# Reading a nanobody interface on PilG, one substitution at a time

The target is twitching motility protein PilG, and the binder is a nanobody; both are numbered sequentially along the chains shown.

Target sequence: MRLQRICLVDDARAMQTLANRVLVQQLGKELVVASNGFEALDVINTTEPDACFIDVDMPELNGLQLVSIIRANPKFEKMPIAMLSSAASIFDHQKGLIAGADRYLTKPFSKDSIEAALKEMEAMYE

Starting nanobody, the first baseline: EVQLLESGGGLVQAGDSLRLSCAASGRTSSILTMGWFRQAPGKEREFVAAIRLIGGSTYYADSVKGRFTISRDNAKNTVYLQMNSLKPEDTAIYYCAATNIYSTSGGDGEEDYYYWGQGTQVTVSS

Computed backbone of the complex, before any changes:
Amino acid sequence: MRLQRICLVDDARAMQTLANRVLVQQLGKELVVASNGFEALDVINTTEPDACFIDVDMPELNGLQLVSIIRANPKFEKMPIAMLSSAASIFDHQKGLIAGADRYLTKPFSKDSIEAALKEMEAMYE
Amino acid sequence: EVQLLESGGGLVQAGDSLRLSCAASGRTSSILTMGWFRQAPGKEREFVAAIRLIGGSTYYADSVKGRFTISRDNAKNTVYLQMNSLKPEDTAIYYCAATNIYSTSGGDGEEDYYYWGQGTQVTVSS
């Protein structure tokens, strides 16, 4: 079990609340949250999370641009990144893989889907 | 779990100064913003001030700007509210709050704060 500090990048209040309930209250993880890509860069560089969940659709600096910037830093070359997307956004999945994301989760999220994603991301360190 | 403990409240006269402290303990590594809210009798709880723990940016409600200063002890997980030129309108229960949400736009929404102290009474007599 290697993933303790998780970063969520999502401007939706419902997602921020769900992530705190599931990741912190139910799974006992440390969670840091940013609401846009510029804030995320500050948080990721300062807190060095073990994994990130990044929303695709954000204003100003979107999730795909953010992933590209994160991957340009060698410190985060292998950090697991999961993109968060709507089920209707199949093209964003392909763009995310090109930008350097490792996997995708579709909204809405549940405890089970977040847990499954964490387990798969932990396997990436094997 | 994060625990917040406020101290420093009391009874003072208009024009006096008072300093509130908030000590955070427990799993504090995810806390990115700490702030103060207050609730006067018969009123809704309102934002007073916040400090972002990464970078030290501060944010104030218009009603306290120029009179109150929020600060952090570099060696401790403690945040202070220095309240100068106190007015009877400042009479309230003051709550310390903390969140794992990083925000460049102030952190003035109480729904963004997941951890709350029990409050300390400040009474300003005329």

Every structure and every outcome below is computed, inferred from how a structure prediction model rates the interface, and none is measured.

## CDR1 and CDR3 across the target's strands and helices

What happens with L32->V + Y114->H? In the baseline, the binder's L32 in CDR1 packs against the target's V32, while its Y114 in CDR3 lies against the target's N20.

Prediction: the pair is deleterious, and the baseline stays. V32 of the binder still packs on the target's V32, but H114 only grazes N20. The weaker contact at 114 may contribute, though this design cannot separate the two substitutions.

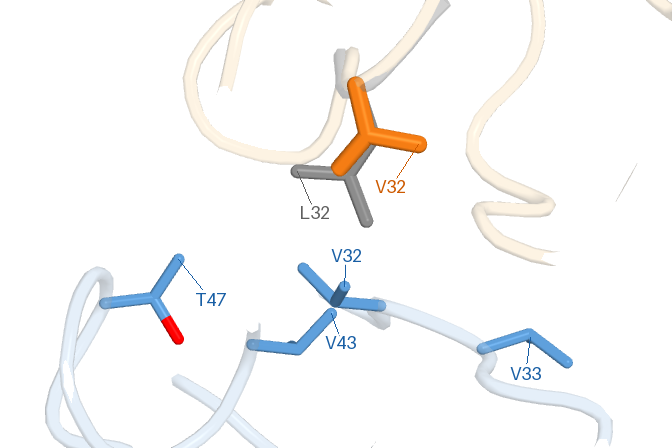
Close-up of L32->V with the target's V32, V33, V43 and T47; the old side chain is gray, the new one orange and the target's residues blue. Dashes in these pictures mark polar contacts in a single prediction; the discussion ignores those that don't recur across predictions.

What does S30->K do? The binder's S30, in CDR1, lightly touches the target's E30, L31 and V32.

Prediction: strongly deleterious, so the baseline is unchanged. The model no longer places the binder's loop here with confidence. Lysine's positive charge might seem to suit E30, but its long, charged chain also has to sit near the greasy L31 and V32, which may be the difficulty.

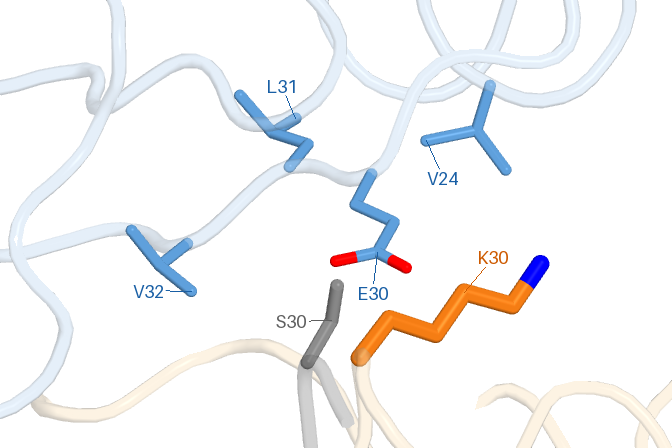
Close-up of S30->K with the target's V24, E30, L31 and V32.

How does Y102->K fare? The binder's Y102 sits in CDR3, where its backbone pairs with that of the target's V33. Its side chain packs on E39, D42 and V43 and hydrogen-bonds to D42.

Prediction: binding is much weaker, and the baseline is kept. No reliable placement remains for K102. Two acidic neighbors might appear to welcome a positive charge, but lysine lacks tyrosine's broad, largely nonpolar surface for packing, a plausible reason for the drop.

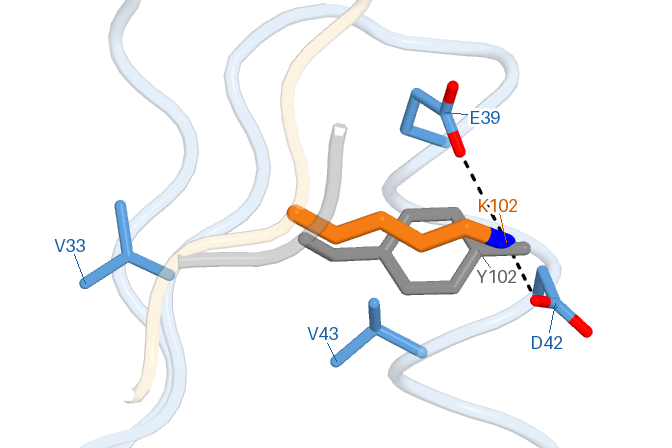
Close-up of Y102->K with the target's V33, E39, D42 and V43.

What about T104->G + G109->Q, both in CDR3? The binder's T104 hydrogen-bonds to the target's E39 through both its backbone and its side chain. G109 has no steady contact with the target.

Prediction: this design ranks higher and becomes the new baseline. G104 keeps the backbone hydrogen bond to E39, and Q109 brushes against R13, while the binder's E111 loses its salt bridge with R13. The contacts do not explain the gain, and neither substitution can be credited alone.

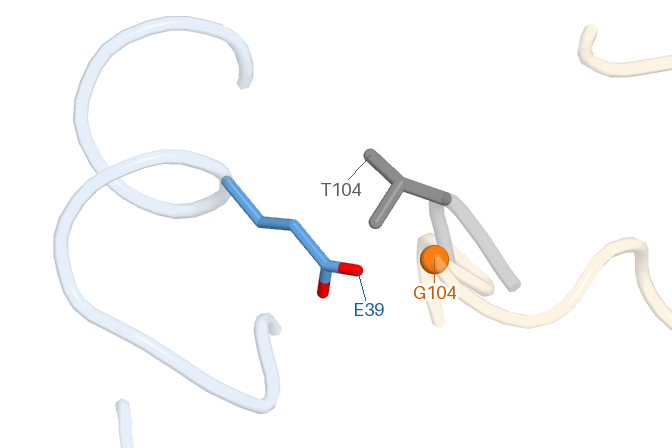
Close-up of T104->G with the target's E39.

## CDR1 and CDR2, from G28 to T46

Does S30->I + I54->L help or hurt? The binder's S30 still only skims E30, L31 and V32 of the target, and its I54, in CDR2, packs on T46.

Prediction: affinity decreases, and the baseline holds. I30 now packs on E30, L54 reaches V43 as well as T46, and the binder's I101 gains contact with Q16. Against that, S29 loses its hydrogen bond to E30, and Y102 loses its contacts with D42. Those lost polar contacts may outweigh the added packing, but the two substitutions are not separated.

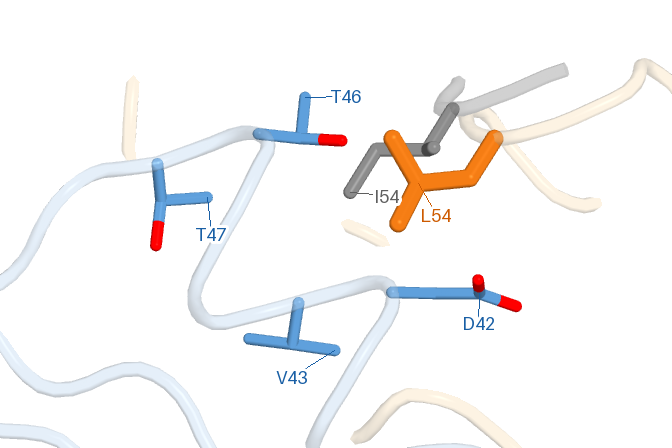
Close-up of I54->L with the target's D42, V43, T46 and T47.

What follows from I31->R? The binder's I31 is in CDR1 but makes no steady contact with the target.

Prediction: this is expected to hurt badly, and the baseline does not change. The model has no trustworthy position for R31. Since the old residue has no steady contact to lose, the contacts leave the result unexplained; a large, charged side chain replacing a greasy one may simply be poorly tolerated here.

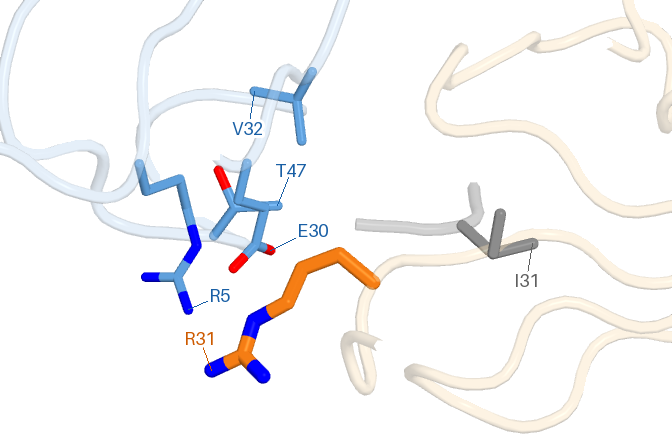
Close-up of I31->R with the target's R5, E30, V32 and T47.

Can R27->L serve as well as the original? The side chain of the binder's R27, in CDR1, hydrogen-bonds to the backbone of the target's G28.

Prediction: the design ranks lower, leaving the baseline in place. L27 has no steady contact with the target. Leucine's side chain cannot form hydrogen bonds, so the loss of that link is a likely reason.

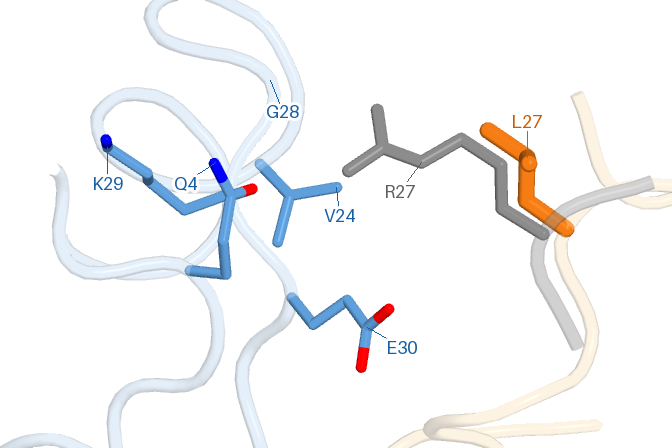
Close-up of R27->L with the target's Q4, V24, G28, K29 and E30.

## CDR3 and its neighbor L32, from N20 to V43

What does Y114->H do by itself? The binder's Y114 packs on the target's N20.

Prediction: deleterious, and the baseline remains. H114 barely meets N20. Histidine's ring is smaller than tyrosine's, which probably leaves less surface for packing. The same substitution also appears in the first design, which ranks lower too.

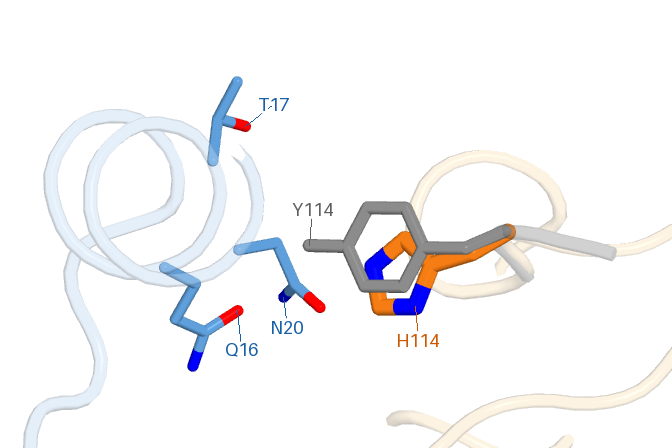
Close-up of Y114->H with the target's Q16, T17 and N20.

How does the interface respond to L32->Y + N100->Q? In the current baseline, the binder's L32 packs on the target's V32 and V43. Its N100, in CDR3, hydrogen-bonds to N20 and to the backbone of L31, packs on L31, and pairs backbone to backbone with V33.

Prediction: affinity falls sharply, and the baseline stands. Neither Y32 nor Q100 is placed with confidence. Both new side chains are larger, so crowding is possible, but the pair does not show which one does the damage.

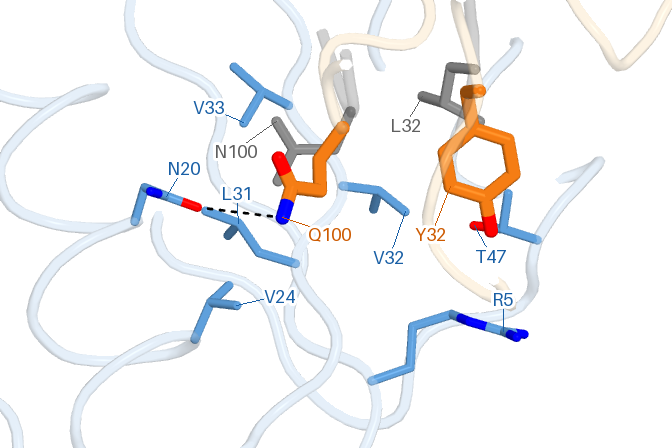
Close-up of N100->Q and L32->Y with the target's R5, N20, V24, L31, V32, V33 and T47.

Is Y115->I a fair exchange? The binder's Y115, near the end of CDR3, makes only slight contact with the target's V24.

Prediction: binding is weaker, so the baseline is retained. I115 has no steady contact, although the binder's S29 gains a hydrogen bond to R5. Losing the aromatic ring may matter, but such a slight contact hardly accounts for the result.

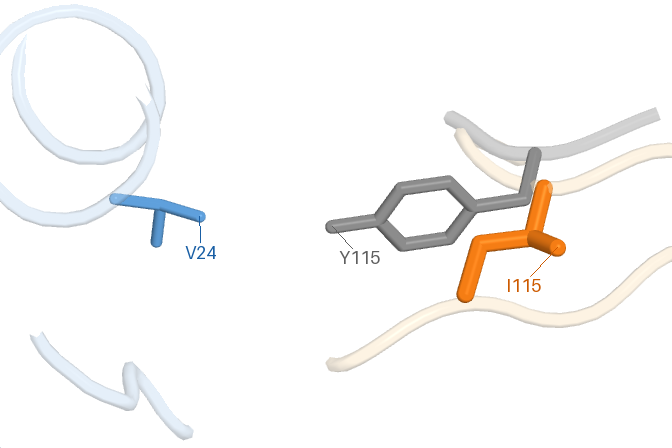
Close-up of Y115->I with the target's V24.

And Y102->L? The binder's Y102 pairs through its backbone with V33 of the target, packs on E39, D42 and V43, and hydrogen-bonds to D42.

Prediction: beneficial, and this design becomes the baseline. L102 keeps the backbone pairing and the packing on E39 and V43 but gives up both contacts with D42. A greasy side chain suits V43, and that may be worth more here than the polar link to D42.

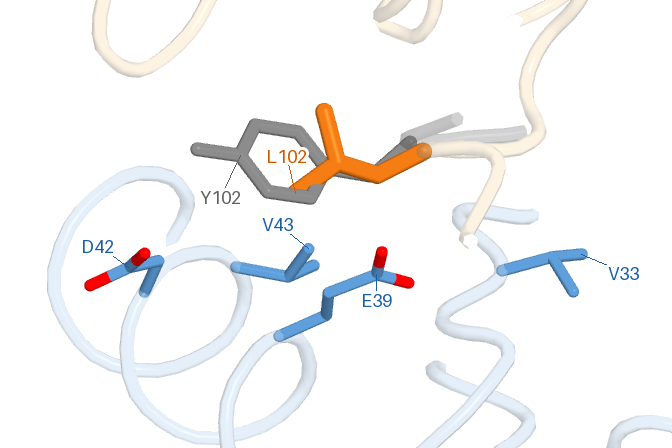
Close-up of Y102->L with the target's V33, E39, D42 and V43.

## CDR2 beside V43 and T46

What if the CDR2 contact becomes polar, with I54->Q? The binder's I54 now packs on both V43 and T46 of the target.

Prediction: strongly deleterious; the baseline is not replaced. Q54 keeps T46 but loses V43. Elsewhere, L102 and E111 of the binder gain contacts, while G104 loses its backbone hydrogen bond to E39. A polar side chain is a poor match for V43, which likely contributes.

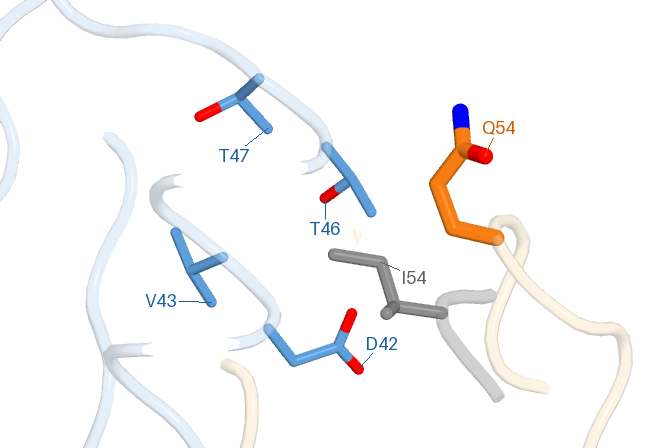
Close-up of I54->Q with the target's D42, V43, T46 and T47.

What does I54->L + N100->H bring? I54 of the binder packs on V43 and T46. N100 hydrogen-bonds to N20 and the backbone of L31, packs on L31, and pairs with the backbone of V33.

Prediction: the design is expected to hurt, and the baseline carries on. L54 holds both of its contacts. H100 keeps N20, L31 packing and the V33 pairing, but not the hydrogen bond to L31's backbone; G104 also loses its link to E39. Those missing hydrogen bonds may explain the decline, without showing which substitution is responsible.

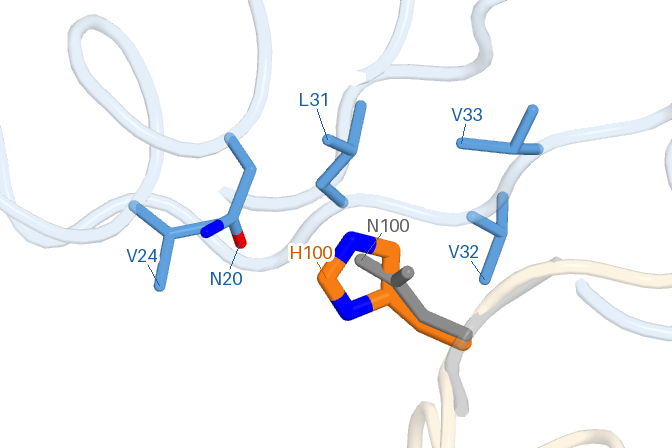
Close-up of N100->H with the target's N20, V24, L31, V32 and V33.

## CDR3 again, from V24 to S35

Does Y115->L behave like a milder change? The binder's Y115 just grazes V24 of the target.

Prediction: much weaker binding, with the baseline unaltered. L115 has no steady contact, even as the binder's R27 gains a salt bridge with E30. The listed contacts do not explain so large a drop; as with isoleucine, the missing aromatic ring is one possibility.

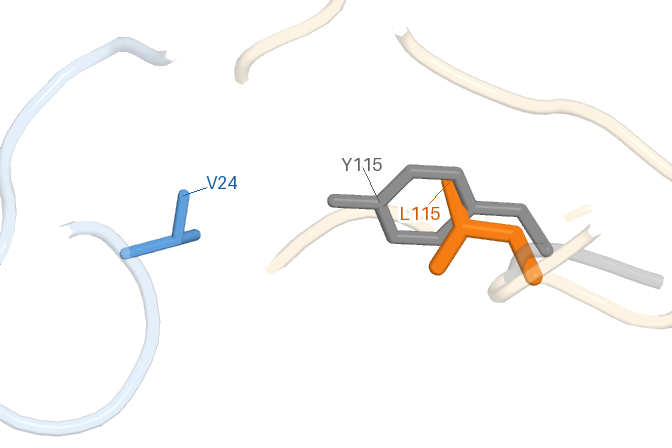
Close-up of Y115->L with the target's V24.

What does S103->R change? The binder's small S103, in CDR3, lightly touches E39 of the target.

Prediction: deleterious, and the baseline survives. R103 hydrogen-bonds to Q16 and packs on S35, but it also brings a positive charge close to the target's R13. Nearby, L102 and G104 form new hydrogen bonds to S35, and G104 gives up E39. Repulsion between like charges is a reasonable suspect.

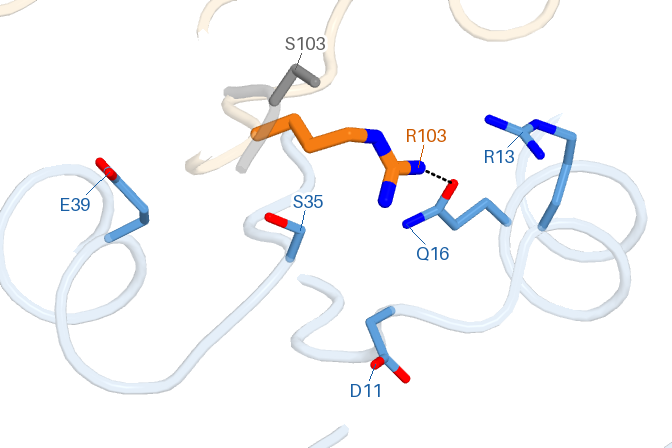
Close-up of S103->R with the target's D11, R13, Q16, S35 and E39.

How does I101->D + Y114->S turn out? The binder's I101 packs on V33 of the target, and its Y114 packs on N20.

Prediction: affinity decreases greatly, and the baseline is kept. Neither new residue has a dependable position. An acidic side chain suits V33 poorly, and serine offers far less surface than tyrosine; either could contribute, and the pair cannot divide the blame.

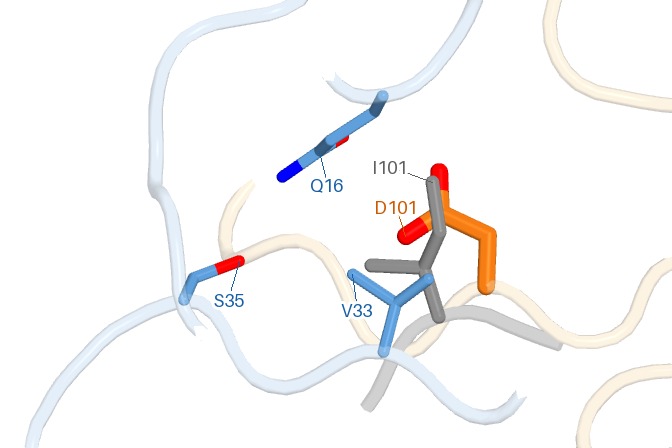
Close-up of I101->D with the target's Q16, V33 and S35.

The best design overall is therefore the one carrying T104->G, G109->Q and Y102->L, predicted to bind far better than the start.

Final nanobody: EVQLLESGGGLVQAGDSLRLSCAASGRTSSILTMGWFRQAPGKEREFVAAIRLIGGSTYYADSVKGRFTISRDNAKNTVYLQMNSLKPEDTAIYYCAATNILSGSGGDQEEDYYYWGQGTQVTVSS

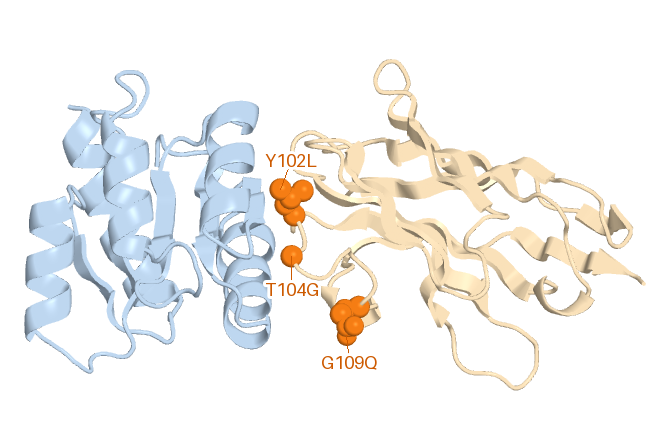
The whole final complex, with the target pale blue, the binder pale orange and the side chains that differ from the start shown as orange spheres.

## What this target wants from a binder

The predictions favor a greasy contact on the target's V43. At binder position 102, leucine ranks above tyrosine, and lysine fails badly. At 54, isoleucine is favored: glutamine alone is strongly deleterious, while leucine ranks lower only in company with other substitutions. L32 and I101 also pack on valines, but they were changed only in pairs, so their own weight is uncertain.

Near N20, the predictions favor tyrosine at 114, since histidine alone weakens the modelled interface. N100 links N20, L31 and V33, and both designs that replace it rank lower, again in pairs. Tyrosine at 115 is favored over isoleucine and leucine, for reasons the contacts leave open.

In CDR1, arginine at 27 is favored for its link to G28's backbone. Lysine at 30 and arginine at 31 are best avoided.

Around the target's R13, added positive charge looks unwise, as S103->R suggests. The binder's acidic E111 and D112 sit near R13 in the final model, and its R52 forms a salt bridge with E39; all three fit by charge, though none was varied. Glycine at 104 and glutamine at 109 are favored as a pair, with their separate shares unknown.